# Minibinder mutations against a Spirochaetaceae thiamine-phosphate pyrophosphorylase

The target is a protein from Spirochaetaceae annotated as thiamine-phosphate pyrophosphorylase, and the sequence used may be a single domain of it.

Target sequence: MSEKVHYEDNLFYLHTEISNIQNGLKLSIDSEFFASRIINQIFAIDAILNRHYLLLKENPYLIRRNDFLFSIQKLKTKLSKLIETVEEKKSFFSEKDTERFPELKRKMAAHLMDVQKIRKEISEKLESSSEDSSSLSSSEYELLMQSSEE

Starting minibinder, 91 residues: NVIEDIVKEIAKAAGNKKKLERLKKLFKKIIEKVKKEDDLKKKKKIFSDALKFALFGVGIAGKKKRKLKKIIKKFSYEELMELMIALVKIK

In silico complex, binder last:
């Protein structure tokens, strides 16, 4: 019932930020005006997702770890779609704007493979050991993210 | 007046006349897009998406961005149209 400490709210704003940019680009608003801000935001979102992933990777006993990893997987997929949209809008983005995308996409793809592997390992452990309804609370996840965000 | 406050914030964030004139052109195009749309829900979505993108584009961020987005989310279609017209008329 408490909305204050829901862990998904820590990543929800990233869904909103990606959607905001995607929707603006669909309206054919003058993205030349905003091109560098869009590029910088894509890299900033990826950096945030990588920090969350590393914290989850380093904390293997988090009960809802798989749910958090799934959220990161969904966000990386959504960010990949935004990258594709930017690459398609060549009238708005120069080659210099997108020159770092090949390396970014390579790293994102490798990262998604790692996430899928860890999620599979978590699922296999849950099948071999019975855990009753205990889970990482939103408060625990919030504290973990808070300590790394500074 | 809430609309005047939003207009002042966007104009301040744009920072120069060149960016402001480009924004005014974009908002004119958005008004034209909305007039072609029949569905009120879609009209409001087009205005809302354009405003959110403009806030991002001029560099409004953090708590200010969240505050403005909450205010805009509560606007009726008529209030959104009034805001868009006011944005086009910035001197």
């Amino acid at each position: 019932m408490s909305e204050k400490v829901h862990y998904e709210d820590n990543l929800f704003y990233l869904h909103t930020e990606i959607s905001n940019i995607q929707n603006g680009l669909k309206l054919s608003i003058d993205s030349e005006f905003f091109a560098s801000r869009i590029i910088n935001q894509i890299f900033a979102i990826d950096a945030i997702l990588n920090r969350h992933y590393l914290l989850l990777k380093e904390n293997p006993y988090l009960i809802r770890r798989n749910d958090f990893l799934f959220s990161i997987q969904k966000l990386k997929t959504k960010l990949s779609k935004l990258i594709e949209t930017v690459e398609e809008k060549k009238s708005f983005f120069s080659e210099k704007d997108t020159e770092r995308f090949p390396e970014l996409k390579r790293k994102m793809a490798a990262h998604l493979m790692d996430v899928q592997k860890i999620r599979k390992e978590i699922s296999e452990k849950l099948e071999s050991s019975s855990e009753d309804s205990s889970s990482l609370s939103s408060s625990e996840y919030e504290l973990l993210m808070q300590s790394s965000e500074e | 007046n809430v609309i005047e406050d939003i207009v002042k914030e966007i104009a301040k964030a744009a920072g120069n006349k060149k960016k402001l004139e480009r924004l005014k052109k974009l908002f004119k195009k958005i008004i034209e897009k909305v007039k072609k749309e029949d569905d009120l829900k879609k009209k409001k979505k087009i205005f809302s998406d354009a405003l959110k993108f403009a806030l991002f584009g001029v560099g409004i961020a953090g708590k200010k961005k969240r505050k403005l987005k909450k205010i805009i989310k509560k606007f009726s279609y008529e209030e959104l149209m009034e805001l868009m017209i006011a944005l086009v008329k910035i001197k």

The site spans two helical stretches of the target and the loop between them. The first stretch carries Y13, E17, N20, I21, N23, G24, L25 and L27, the loop contributes I29, D30 and S31, and the second stretch carries E32, F33, F34, R37, I38 and Q41.

In the starting design, binder helix 2 lies along the target loop and F33. Helix 3 sets F53 and F56 against the largely hydrophobic middle of the site, and K65 on helix 4 forms a salt bridge with target E17.

Every structure and binding outcome described here is a computational prediction, not a measurement. Each variant is compared with the parent sequence, meaning the best design at that point.

## K69Y

K69Y, on binder helix 4, ranks better than the starting design. The lysine only grazes target T16 and E17, whereas the tyrosine rests against target N20 and hydrogen-bonds to it. Binder R66 also comes into contact with target Y13. A rigid ring with a polar tip probably suits this polar helix face better than a flexible lysine does. K69Y is carried forward.

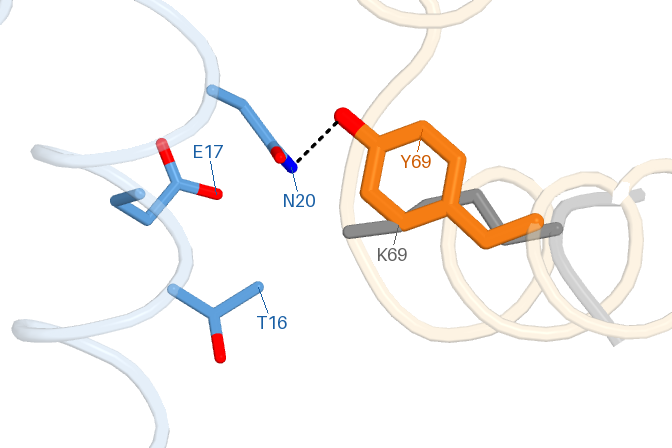
K69Y beside target T16, E17 and N20, with the old side chain in gray, the new one in orange and target residues in blue. Throughout, dashed lines are the polar contacts of just the one model drawn; some don't hold up in repeat predictions, and the text doesn't count them.

## F56W

With F56W on binder helix 3, the design ranks far worse. Tryptophan keeps the phenylalanine's contacts with target I21, R37, I38 and Q41, and adds a hydrogen bond to E17 and a backbone one to R37. Elsewhere, binder G57 loses its backbone hydrogen bond to R37, and binder L26 and R66 part from target F34 and Y13, respectively. The larger ring may be wedging the surfaces apart, so that local gains cost contact farther away. The parent sequence is unchanged.

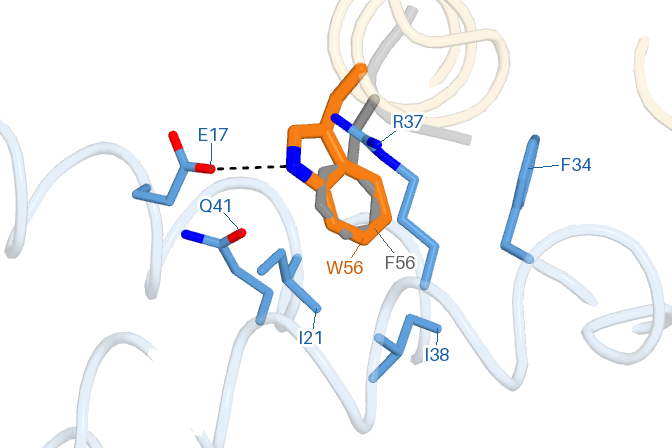
F56W among target E17, I21, F34, R37, I38 and Q41.

## F75M

F75M leaves the ranking about where it was. This position lies in a binder loop, and neither phenylalanine nor methionine makes lasting contact with the target, which is consistent with a neutral exchange of hydrophobic residues. The mutation is not kept.

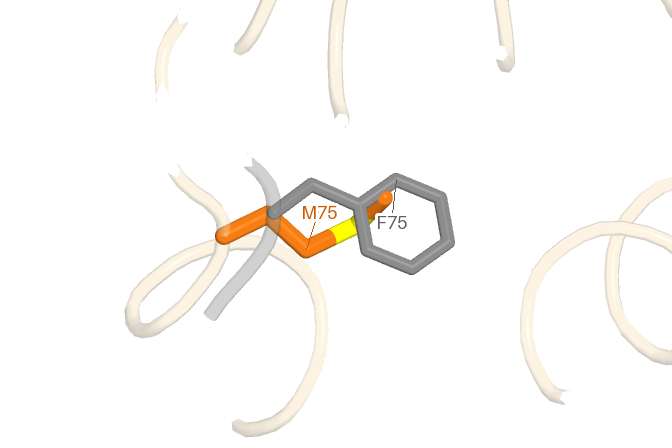
F75M, with no target residue near enough to be drawn.

## F53Y

The F53Y variant ranks better. From binder helix 3, the phenylalanine contacts target G24, I29, F34 and I38. Tyrosine keeps G24, F34 and I38, and trades I29 for S31, to which it hydrogen-bonds. Binder L26 also picks up target F33. The likely benefit is that the ring still fills a hydrophobic hollow while the added hydroxyl finds a partner at its rim. F53Y joins K69Y in the parent sequence.

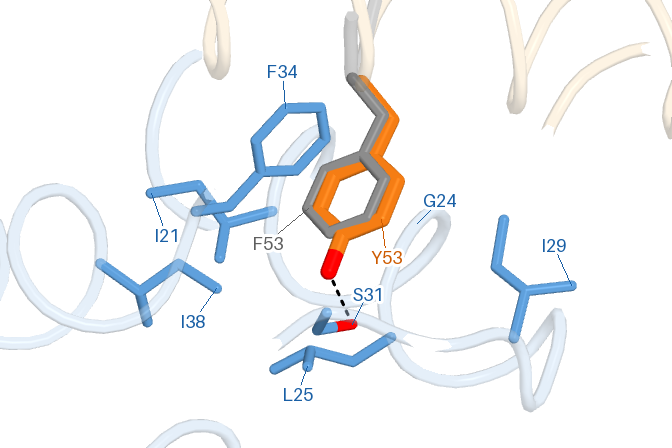
F53Y with target G24, I29, S31, F34, I38 and their neighbours.

## G57N

Introducing G57N on binder helix 3 makes the design rank far worse. In the parent, the glycine backbone hydrogen-bonds to target R37. The variant cannot be placed reliably on the target, so its contacts are unknown. One plausible reading is that the helix passes too close to the target here to admit an asparagine side chain. G57 stays.

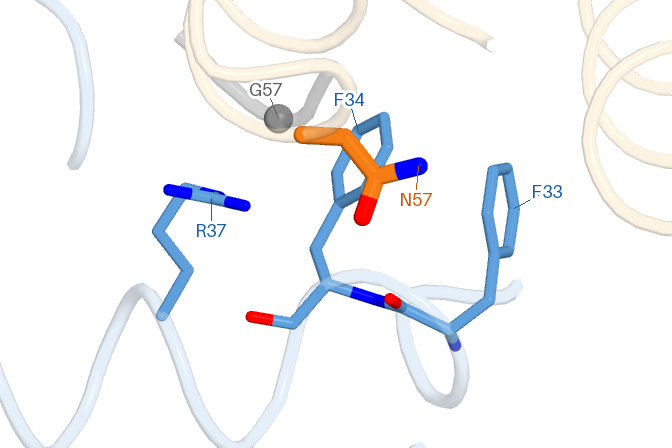
G57N laid onto the parent's pose, near target F33, F34 and R37.

## D49S+F56I

Together, D49S+F56I rank better than the parent sequence. Both sit on binder helix 3. At 49, aspartate touches target N23 and L27, while serine touches only N23. At 56, isoleucine retains target I38 and Q41, gives up I21 and R37, and reaches E17. Binder A54 now meets target F34, binder L26 meets target S31, and binder Y69 hydrogen-bonds to E17, although the bond from binder G57 to R37 disappears.

A smaller hydrophobic residue at 56 may let the helix settle closer, and serine removes a negative charge from beside a target leucine. Neither mutation is tested alone, so the credit cannot be divided. Both are carried forward.

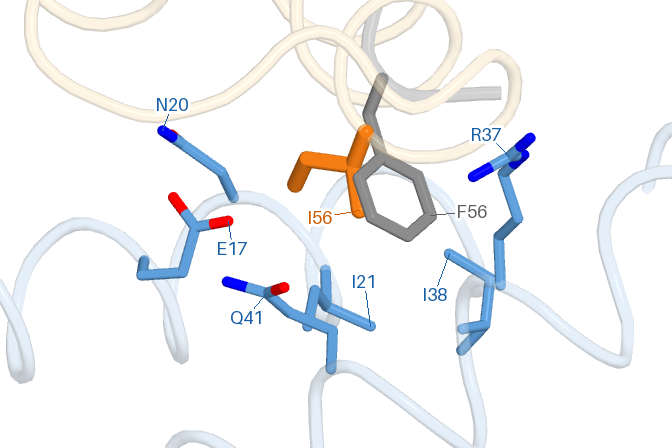
F56I with target E17, N20, I21, R37, I38 and Q41.

## K52N

K52N, on binder helix 3, ranks far worse. Lysine and asparagine both lie against target N20, so that contact does not explain the drop. Farther off, binder L26 loses target I29, S31 and F33. Binder I56 gains target I21, and binder K19 moves against target F33, close to the like charge of R37. Shortening and neutralizing residue 52 may shift how the whole binder sits. The parent keeps K52.

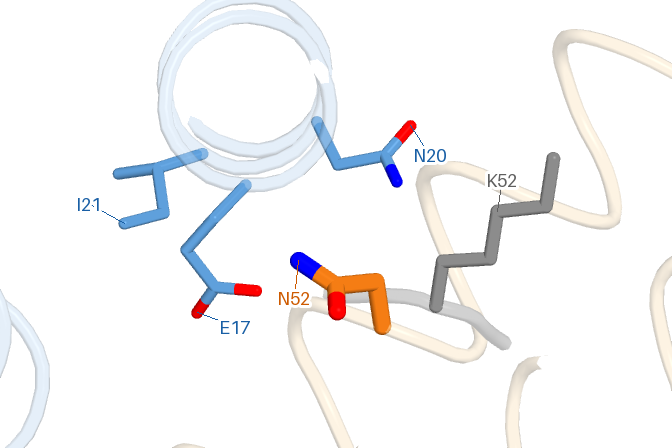
K52N near target E17, N20 and I21.

## K19Y+L26S

The helix 2 pair K19Y+L26S ranks worse. Binder Y19 leans on target F33, which the lysine hardly reaches. Binder L26 spans target I29, S31, F33 and F34, while serine keeps only I29 and adds a hydrogen bond to the D30 backbone. Binder I30 shifts from target I29 to L27, and binder Y53 gains I21 and I29, but binder L23 leaves F33 and binder K33 loses its bond to the L27 backbone.

Losing the leucine's hydrophobic cover is a plausible cause, though the two mutations are not separated. Neither is kept.

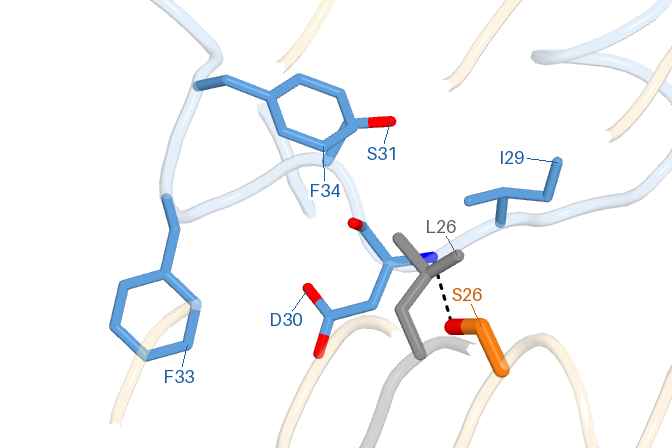
L26S beside target I29, D30, S31, F33 and F34.

## K65L+Y69I

On binder helix 4, K65L+Y69I gives a far worse ranking. In the parent, K65 forms a salt bridge with target E17, and Y69 hydrogen-bonds to target E17 and N20. The variant has no dependable predicted arrangement on the target. Aliphatic side chains can supply none of those bonds, which suggests that this patch needs polar partners, without showing which loss matters more. Both mutations are dropped.

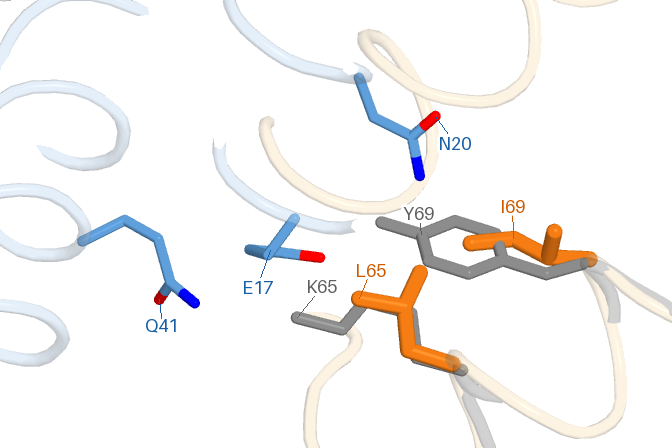
K65L+Y69I laid onto the parent's pose, with target E17, N20 and Q41.

## Y53S+A54Y

Y53S+A54Y ranks far worse than the parent sequence. On binder helix 3, Y53 contacts target G24, L25, S31, F34 and I38, and A54 sits against F34. After the mutations, the prediction does not settle on a trustworthy complex. Serine probably leaves the central hollow empty, and tyrosine may be too large for the alanine's place, so either could be responsible. Y53 and A54 remain.

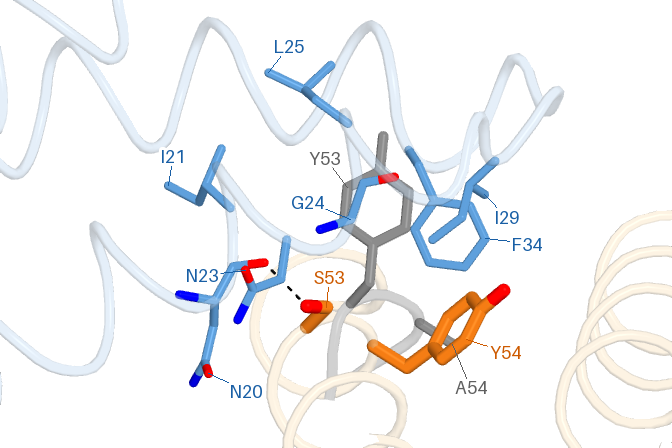
Y53S+A54Y with target residues including I21, G24, L25, I29 and F34.

## R22Y

The ranking is far worse with R22Y on binder helix 2. Arginine contacts only target F33, whereas tyrosine spreads over I29, D30, S31, F33 and F34. Binder K18 and K19 also reach F33, and binder I30 reaches target L27. However, binder L23 loses F33, and binder L26 loses S31 and F33. The ring appears to compete with these leucines for the same surface, so a wider footprint for one residue need not help the interface. R22Y is discarded.

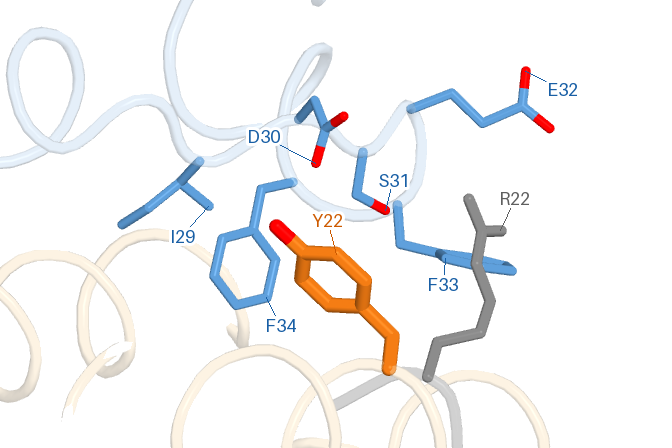
R22Y alongside target I29 through F34.

## K52L

Placing leucine at binder position 52, K52L, ranks far worse. It keeps the lysine's contact with target N20 and adds E17, while binder S49 gains a hydrogen bond to target N23. On helix 2, binder L23 and L26 lose target F33, L26 also loses S31, and binder K19 approaches F33 and the positively charged R37. A nonpolar side chain is probably a poorer neighbour for acidic E17 than lysine is. The parent sequence stands.

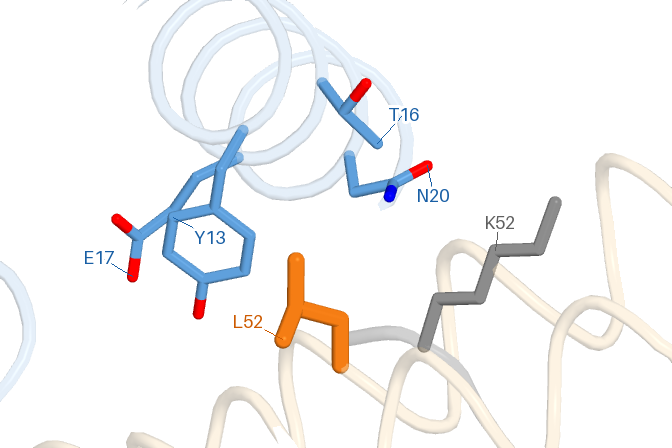
K52L near target Y13, T16, E17 and N20.

## K52H

K52H also ranks far worse. Histidine still touches target N20, and the wider changes match those of K52L: binder S49 bonds to target N23, the helix 2 leucines come off target F33, and binder K19 nears target R37. Histidine is polar but mostly uncharged at neutral pH, which suggests that polarity alone cannot replace the lysine. It is not adopted.

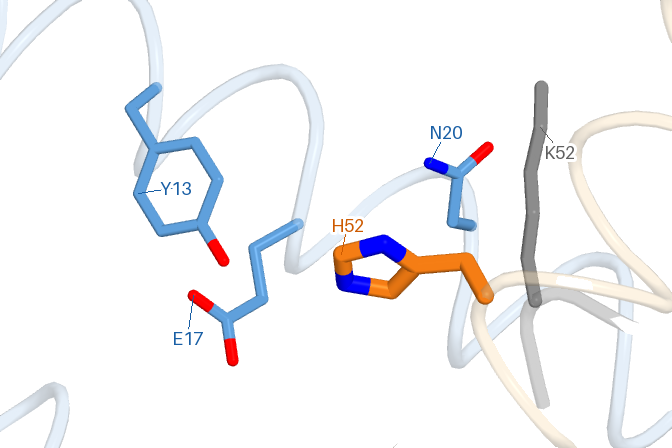
K52H near target Y13, E17 and N20.

## K65R

K65R ranks about level with the parent sequence. From binder helix 4, arginine preserves the salt bridge to target E17 and adds a hydrogen bond to target Q41. Binder I56 exchanges target E17 for I21, and binder Y69 rests against T16 and E17. The positive charge seems to be what counts, since the extra bond brings no clear benefit. K65 is retained.

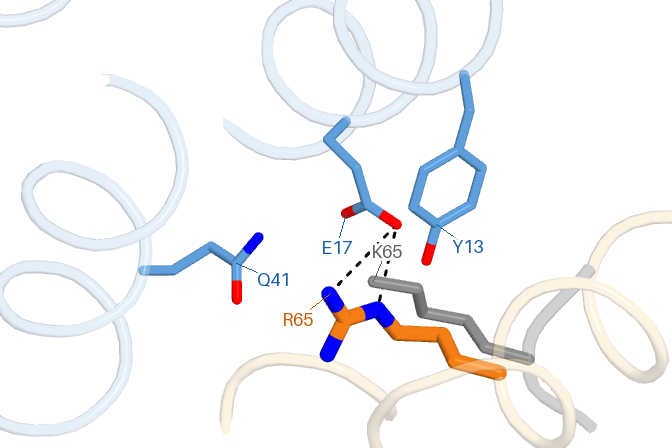
K65R with target Y13, E17 and Q41.

## K52Q

The K52Q variant ranks far worse. Glutamine maintains the contact with target N20 and even hydrogen-bonds to it. Binder I56 gains target I21, and binder A54 loses target F34. These modest changes do not account for so large a fall. Helix 2 keeps its contacts this time, so its displacement cannot be the general explanation at 52, and loss of charge fits better. The lysine stays.

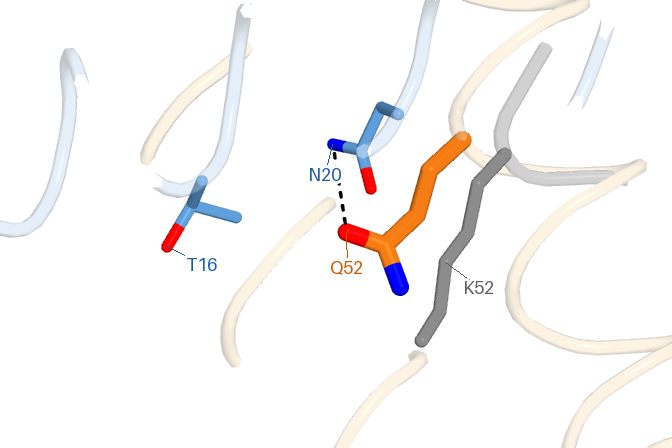
K52Q beside target T16 and N20.

## K52Y+R66A

Combining mutations on binder helices 3 and 4, K52Y+R66A ranks far worse. Both positions keep their partners, target N20 for 52 and target Y13 for 66. Yet binder Y53 loses its hydrogen bond to target S31, and binder L26 comes away from S31 and F33. Binder I56 gains target I21, while binder K19 again lies by F33 and R37. The result resembles the other K52 replacements, but the share due to R66A is unknown. Neither is carried forward.

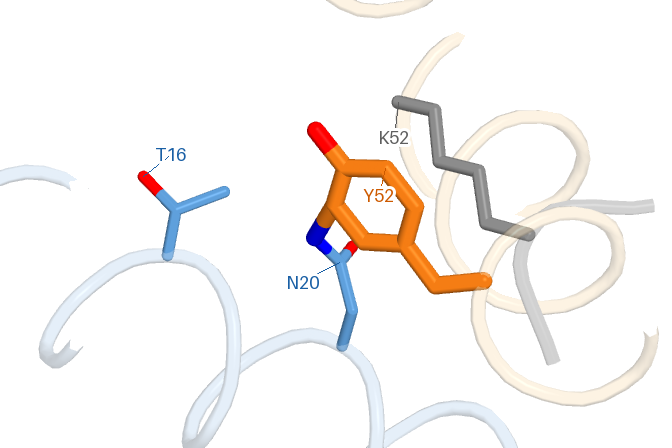
K52Y beside target T16 and N20.

## R22L+S49V

R22L+S49V ranks worse. On binder helix 2, leucine contacts target F33 as arginine does. On helix 3, valine keeps target N23 and adds L27. Meanwhile binder L26 loses target S31 and F33, and binder K33 loses target I29. As with R22Y, a change at 22 may disturb L26, though valine could also contribute. The parent sequence is unchanged.

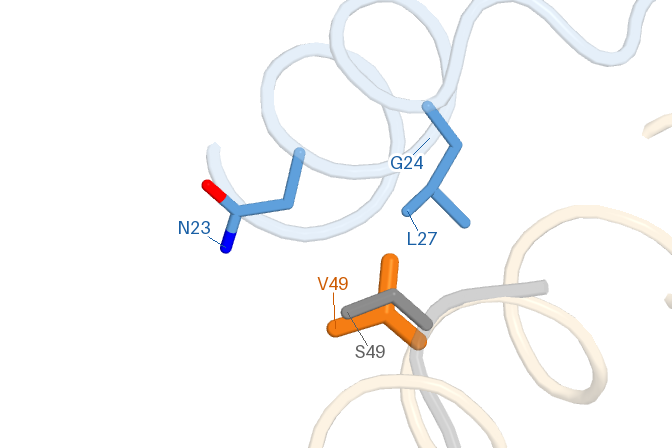
S49V with target N23, G24 and L27.

## K69Y+F53Y+D49S+F56I

The best design overall carries K69Y+F53Y+D49S+F56I. It ranks far better than the starting design, and its interface is predicted with confidence.

Final sequence: NVIEDIVKEIAKAAGNKKKLERLKKLFKKIIEKVKKEDDLKKKKKIFSSALKYALIGVGIAGKKKRKLYKIIKKFSYEELMELMIALVKIK

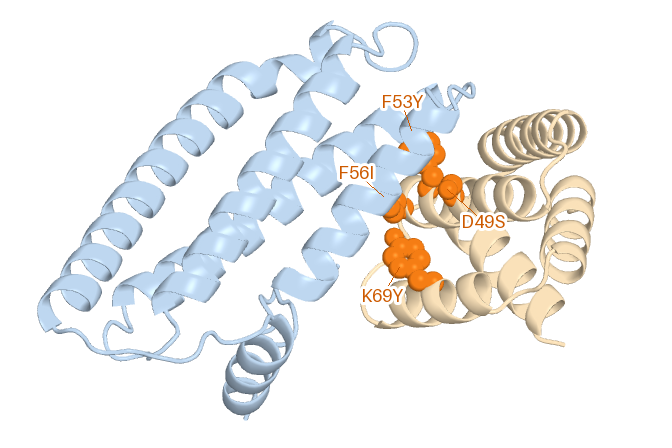
The whole final complex, with the target in pale blue, the binder in pale orange and the side chains that differ from the start as orange spheres.

## What the target wants from a binder

At the centre, the predictions favor tyrosine at binder position 53, with its ring among target G24, L25, F34 and I38 and a hydrogen bond to S31. Around it they favor compact residues: alanine at 54, glycine at 57, and the jointly tested serine at 49 and isoleucine at 56. Tryptophan at 56 and asparagine at 57 are strongly disfavored.

Facing target E17 and N20, the predictions favor positive charges and hydrogen-bonding groups. Tyrosine suits binder position 69, and lysine or arginine serves at 65. Binder K52 matters more than its modest contact suggests. Every replacement tried ranks far worse, possibly because its charge complements nearby E17, although arginine is untested there.

Over the target loop, F33 and F34, the predictions favor keeping binder L23 and L26 in place, with R22 beside them. The changes to avoid are those that crowd out these leucines, enlarge the residues around binder Y53, or strip charged and polar groups from the face opposite target E17, even when the new side chain makes more contacts of its own.